# Substitutions in a minibinder against a DUF2218 domain

The target is a DUF2218 domain-containing protein from Xanthobacteraceae.

Target sequence: MLQARAVFPTSSGSRYLQQLCKHWSHKFTVEFTPETGRIALGNDRVCRLEATPEHLVMVAEAPDAEALEHLEGVIVRHVQRFAFRENLDAVSWSAPQRN

Starting binder sequence: SVEVEQISPNVARVRAELDDGTEIEAVVEAGPLVRVTVRVREGNEVTETTYVYEVDEDDEQVGVLVPTNVPDQQVLARVKNGRIVFINIEPDDI

The predicted pose of the binder on its target:
């Protein structure tokens, strides 16, 4: 399993976390609070979220580097749809790390 | 193609017809809660699902992504102060 982490500076992290978790709960197994979230997207893909007053932390987990890179894009695109007044272009993912 | 109709400030409808003839209709009703009713027609089969969301009234604009049972499509709606300011049906790349 590979993992990557990205930090989105925002004061609205809890809002985006809850919106995304509610959206994906119709398709996937999701557990969340206003501050933490876990989405199991299937095929060993997992998105974890953590919100603070200053940041939204996004964690992608996937079985290989190609799946990891694809999931990173999925997470950012979906968060960007809720964060339509903000810009996620500057958000960067850490290098893949083996779990 | 996608067709949008603003019924009232707080109610909007969007329809899409896919290449295979599948029809998707979503009706979004904004208020203290946001209700999204999605109807999908595949030939003679019609499926209807209603989703309910709470939105923070302090926000000027809130996006609501609502999945359909059609695997590559989703409904996006944005609500501002109880008014629907955007609605669309778009691909969902998962």
């Amino acid at each position: 399993m590979l993992q990557a982490r990205a930090v989105f500076p925002t004061s609205s992290g809890s809002r985006y976390l809850q919106q995304l978790c509610k959206h994906w709960s119709h398709k996937f197994t999701v557990e969340f609070t206003p501050e933490t979230g876990r989405i199991a997207l299937g095929n060993d893909r997992v998105c974890r979220l953590e919100a603070t007053p200053e940041h939204l932390v996004m964690v992608a987990e996937a079985p290989d580097a190609e799946a990891l890179e694809h999931l990173e894009g999925v997470i950012v695109r979906h968060v960007q749809r809720f964060a339509f007044r903000e810009n996620l272009d500057a958000v960067s993912w850490s290098a893949p790390q083996r779990n | 193609s996608v067709e949008v109709e603003q019924i009232s400030p707080n109610v909007a409808r969007v329809r899409a017809e896919l290449d295979d003839g599948t029809e998707i209709e979503a009706v979004v009703e904004a208020g203290p809660l946001v209700r999204v009713t999605v109807r999908v027609r595949e030939g003679n089969e019609v499926t209807e699902t209603t989703y309910v969301y709470e939105v923070d009234e302090d926000d000027e604009q809130v996006g609501v992504l609502v999945p359909t049972n059609v695997p590559d499509q989703q409904v996006l709606a944005r609500v501002k102060n109880g008014r629907i300011v955007f609605i669309n049906i778009e691909p969902d790349d998962i």

All structures and binding outcomes here are computed predictions, not laboratory measurements.

## 1. Q61F

Gln61, on the binder's sixth strand, rests against Phe84 in a target loop. Between the starting design and the Q61F variant, neither is predicted to be the better binder, so Gln61 stays. The new ring touches the target's Phe84 and Arg85, while the binder's Tyr53 loses its hydrogen bond to the target's His26. These changes may offset each other.

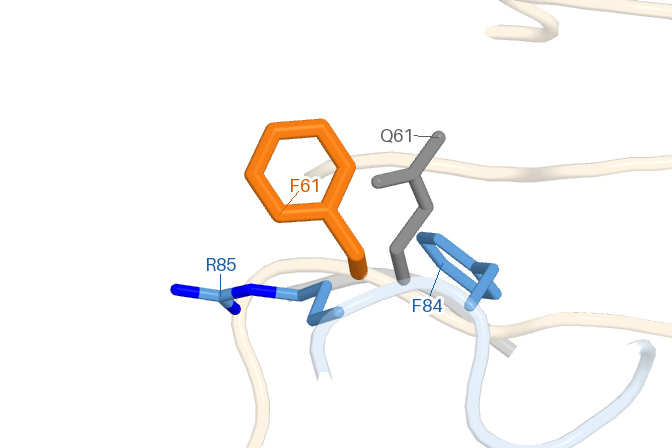
Q61F beside the target's Phe84 and Arg85, with the old side chain in gray, the new one in orange and target residues in blue. Throughout, dashed lines are the polar contacts of just the one model drawn; the text goes by what most predictions agree on, which may be fewer bonds.

## 2. R78M

Arg78, on the binder's seventh strand, also lies against the target's Phe84. The predicted effect of R78M on binding is unfavorable, and it is dropped. The variant has no reliable placement on the target. Arginine can lay its flat, charged end against an aromatic ring, an interaction that methionine may be unable to replace.

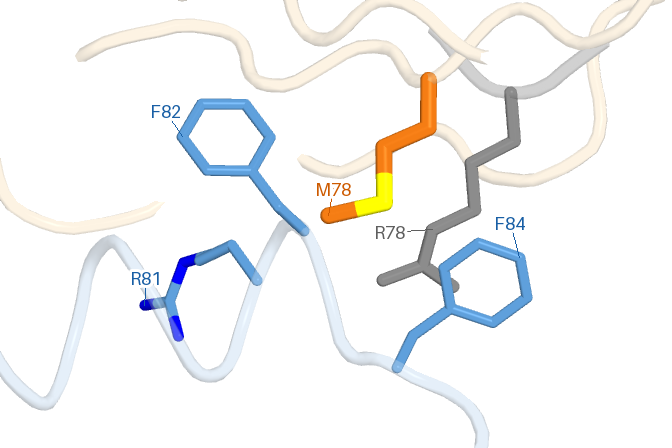
R78M with the target's Arg81, Phe82 and Phe84.

## 3. L65K

The binder's Leu65, on the sixth strand, packs against His23, Arg81 and Phe82 in the target's helices, and its backbone hydrogen-bonds to His23. The L65K variant is predicted to keep about the same affinity and is not adopted.

Lysine retains a backbone bond to His23 and lies along the target's His23, Trp24 and Lys27, close to the like charge of Lys27. The binder's Asp92 takes over from Glu90 in pairing with the target's Arg81, its Ile94 gains contacts with the target's Trp24 and His70, and its Tyr53 loses the bond to His26. The rearrangement seems to cost about as much as it gains.

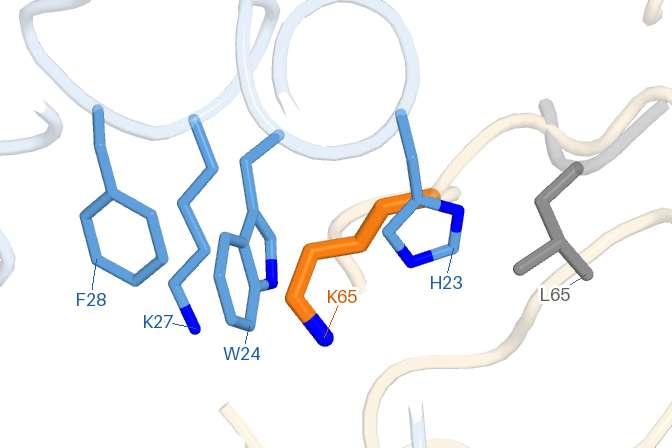
L65K with the target's His23, Trp24, Lys27 and Phe28, the old binder overlaid on the new pose.

## 4. F86Y

Phe86, on the binder's eighth strand, has no lasting contact with the target. If F86Y is applied, binding is predicted to go down, so phenylalanine stays. The variant's position on the target is uncertain, and the contacts do not explain why. The added hydroxyl might disturb the binder's own packing.

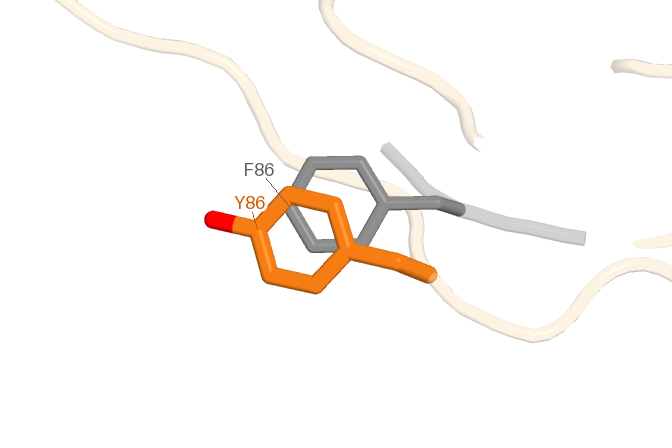
F86Y, with no target residue near enough to be drawn.

## 5. D59K

Asp59 sits in a binder loop and does not consistently touch the target. Of the starting design and the D59K variant, the predicted better binder is the starting design, which is kept. No dependable complex emerges with lysine. The target's Arg15 is nearby, so replacing a negative charge with a positive one may turn attraction into repulsion.

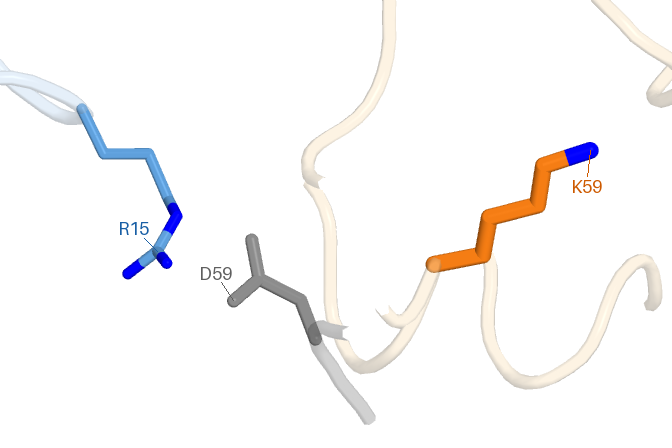
D59K and the target's Arg15, the variant overlaid on the earlier design's pose.

## 6. D59P

The same loop aspartate, which has no firm target partner, now becomes proline. The computed effect on binding is unfavorable, and Asp59 stays. Again the binder's placement is unresolved. Proline also restricts the backbone, but what it shares with lysine is the loss of negative charge near the target's Arg15, a plausible cause of both results.

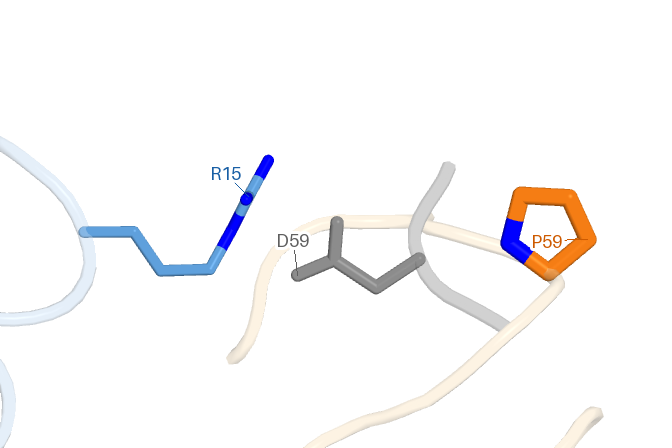
D59P and the target's Arg15, the variant overlaid on the earlier design's pose.

## 7. G63A

Gly63, on the binder's sixth strand, hydrogen-bonds through its backbone to the target's Gln19. The G63A variant is predicted to gain a great deal of affinity and becomes the best design so far.

The new methyl group meets the target's Phe84, though the Gln19 bond is not seen in this model. The binder's Pro67 gains contact with the target's His23, Glu90 packs against Arg81, and the backbone of Asp93 bonds to His70, while Tyr53 loses its bond to His26. Alanine probably fills a small hydrophobic gap, and it may also steady the strand, since glycine is unusually flexible.

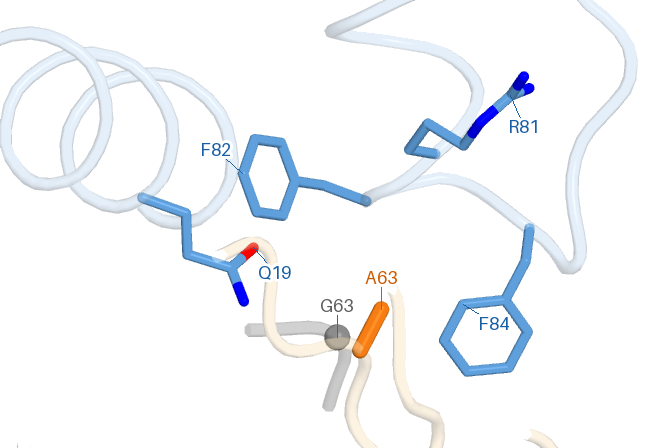
G63A with the target's Gln19, Arg81, Phe82 and Phe84.

## 8. P67T

Further along that strand, the binder's Pro67 sits against the target's His23 and His26. With P67T, binding is predicted to fall sharply, so the G63A design stands. Threonine touches the target's Lys27 instead of the histidines. Proline's rigid ring may supply both a packing surface and a backbone shape that suit this helix.

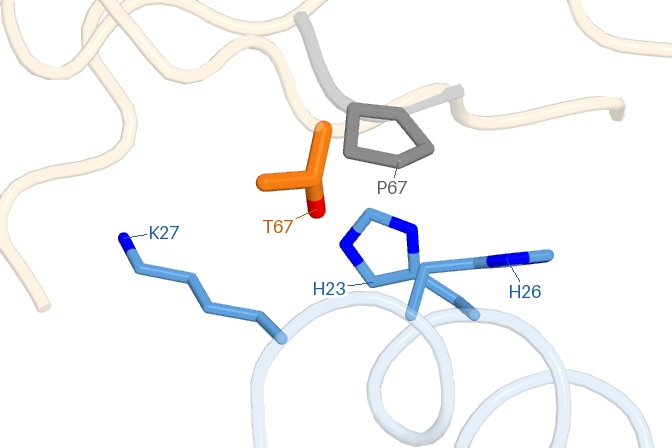
P67T with the target's His23, His26 and Lys27.

## 9. Q61W

The binder's Gln61, still against the target's Phe84, is replaced by tryptophan. Of the best design so far and the Q61W variant, the former is predicted to bind far better and is kept. Tryptophan reaches the target's Phe84 and Arg85, just as phenylalanine did, so these contacts do not explain the loss. The larger ring may fit poorly, particularly now that the binder's Ala63 also leans on Phe84.

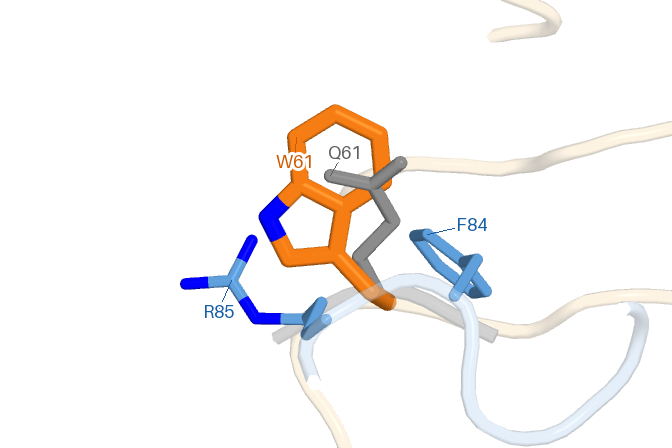
Q61W with the target's Phe84 and Arg85.

## 10. Y51L

Tyr51, on the binder's fifth strand, packs against the target's His26. Y51L has an unfavorable predicted effect on binding and is discarded. Leucine only grazes the histidine, probably because it lacks the reach and broad, flat face of tyrosine.

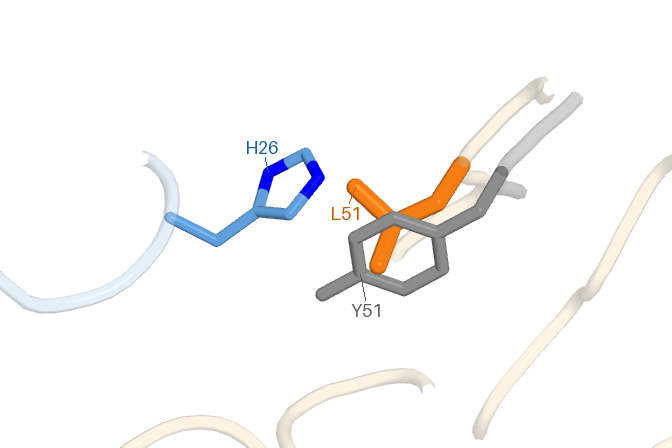
Y51L with the target's His26.

## 11. P67A

The binder's Pro67, which contacts the target's His23 and His26, is changed to alanine. The P67A variant is predicted to lose much of its affinity, and proline stays. No trustworthy bound arrangement is found. Since both a polar and a small nonpolar replacement fare badly, the proline ring itself seems to matter.

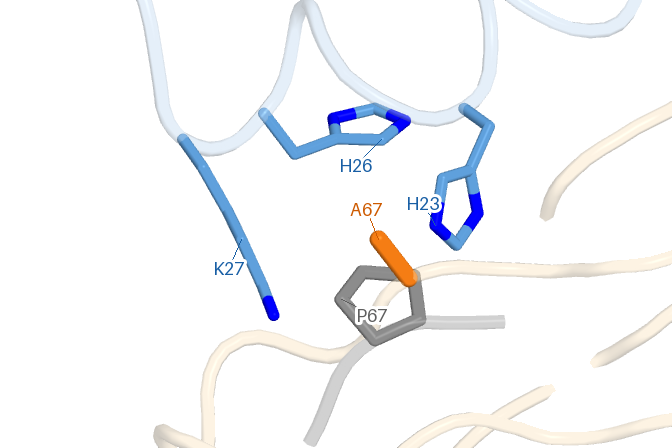
P67A with the target's His23, His26 and Lys27.

## 12. L65T

In the best design so far, the binder's Leu65 packs among the target's His23, His78 and Phe82 and keeps its backbone bond to His23. If L65T is applied, binding is expected to drop steeply, so it is set aside. The variant cannot be placed with confidence. Threonine is short and branches next to the backbone, so it may fail to reach where leucine and the earlier lysine could.

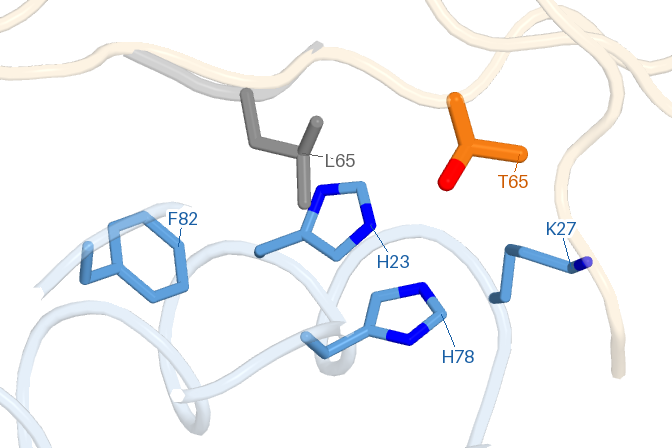
L65T with the target's His23, Lys27, His78 and Phe82, the variant overlaid on the earlier design's pose.

## 13. L76Y

Leu76, on the binder's seventh strand, lies against the target's Arg81. Of the best design so far and the L76Y variant, the predicted better binder is the variant, which is carried forward with G63A.

Tyrosine keeps the packing and adds a hydrogen bond to the backbone of Arg81. An aromatic ring suits arginine, and the hydroxyl offers a polar anchor that leucine cannot. This apparently outweighs the loss of packing by the binder's Pro67 on the target's His23 and by its Glu90 on Arg81.

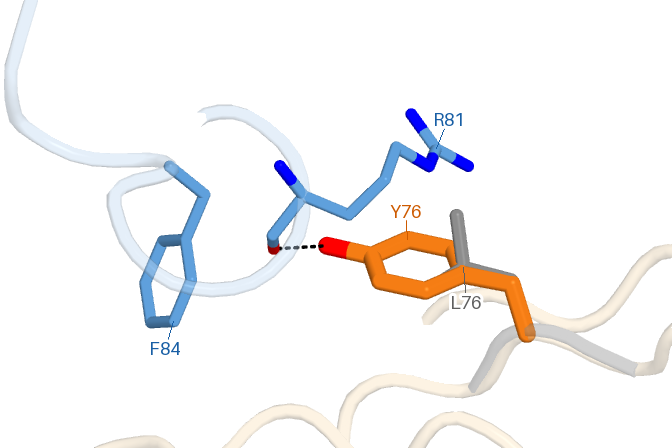
L76Y with the target's Arg81 and Phe84.

## 14. N88D

Asn88, on the binder's eighth strand, makes no persistent target contact. The predicted effect of N88D on binding is favorable, and it joins G63A and L76Y. Aspartate has no steady partner either, so direct contacts do not account for the gain. Its negative charge may be drawn from a distance to this arginine-rich face of the target.

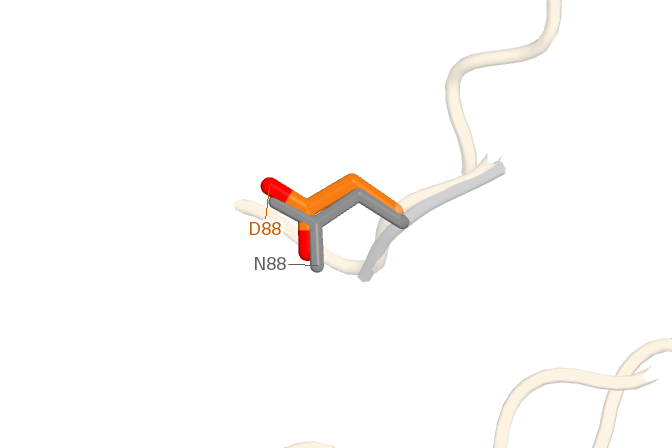
N88D, with no target residue within drawing range.

## 15. E60K

Glu60, in a binder loop, only brushes the target's Arg85. The E60K variant is predicted to suffer a large loss of affinity and is not kept. Its bound position is uncertain. As with D59K, a positive charge replaces a negative one near a target arginine, making repulsion a likely cause.

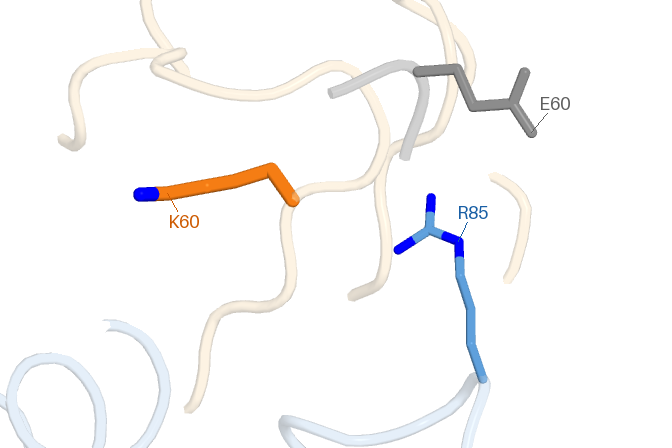
E60K and the target's Arg85, the variant overlaid on the earlier design's pose.

## 16. L65I

The binder's Leu65 now packs against the target's His23 and Phe82, with its backbone bonded to His23. If L65I is applied, predicted binding goes down sharply, and leucine stays. Isoleucine touches the same residues, but the backbone bond is gone. Like threonine, and unlike leucine or lysine, it branches next to the backbone, which may crowd the strand's approach to His23.

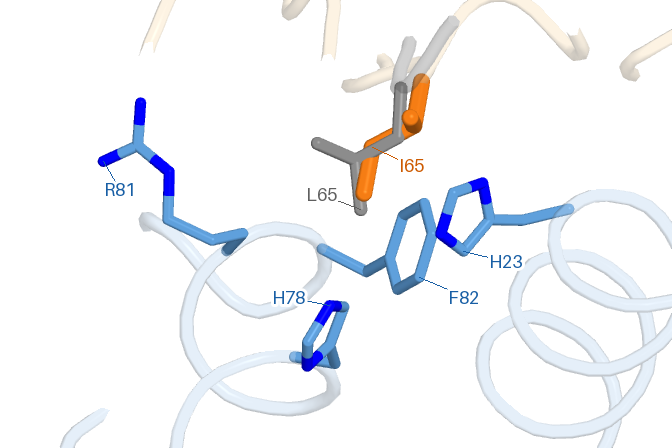
L65I with the target's His23, His78, Arg81 and Phe82.

## What this target wants from a binder

The best design overall carries G63A, L76Y and N88D. It is predicted to bind far better than the starting design, and its interface is modelled with confidence.

Final binder sequence: SVEVEQISPNVARVRAELDDGTEIEAVVEAGPLVRVTVRVREGNEVTETTYVYEVDEDDEQVAVLVPTNVPDQQVYARVKNGRIVFIDIEPDDI

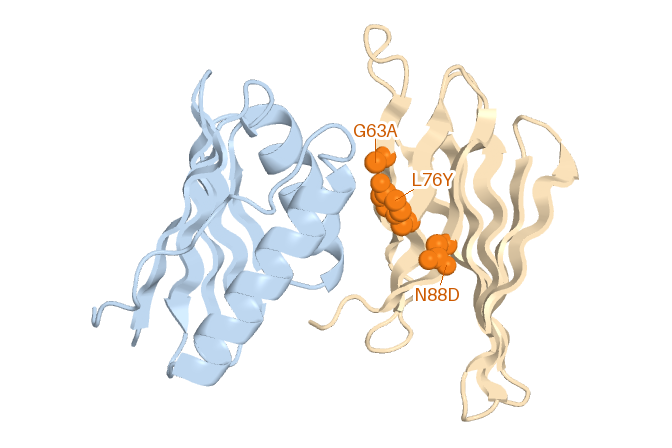
The final complex, with the target in pale blue, the binder in pale orange and the side chains that differ from the start as orange spheres.

The predictions favor a closely fitted sixth strand. On the binder, position 63 does better with alanine, which touches the target's Phe84 and, in the final model, again has a backbone bond to Gln19. Position 65 suits leucine, against the target's His23 and Phe82, although lysine was tolerated in the starting design. Position 67 suits proline, against the target's His26.

Around this strand, the models favor flat side chains: the binder's Tyr51 on the target's His26, Tyr76 on Arg81, and Arg78 on Phe84. The binder's Gln74 also hydrogen-bonds to the target's His23 and His78, and its Ile94 nestles among Trp24, Phe28, Leu41 and Val74, though neither position was varied.

Negative charge appears to complement this basic surface. In the final model, the binder's Asp59, Glu90, Asp92 and Asp93 form salt bridges with the target's Arg15, Arg81, Lys27 and Arg77, respectively. Acidic residues are also favored at binder positions 60 and 88, without close pairing.

The predictions argue against removing the negative charge at binder positions 59 or 60, branching next to the backbone at 65, replacing Pro67, or introducing tryptophan at 61 or tyrosine at 86.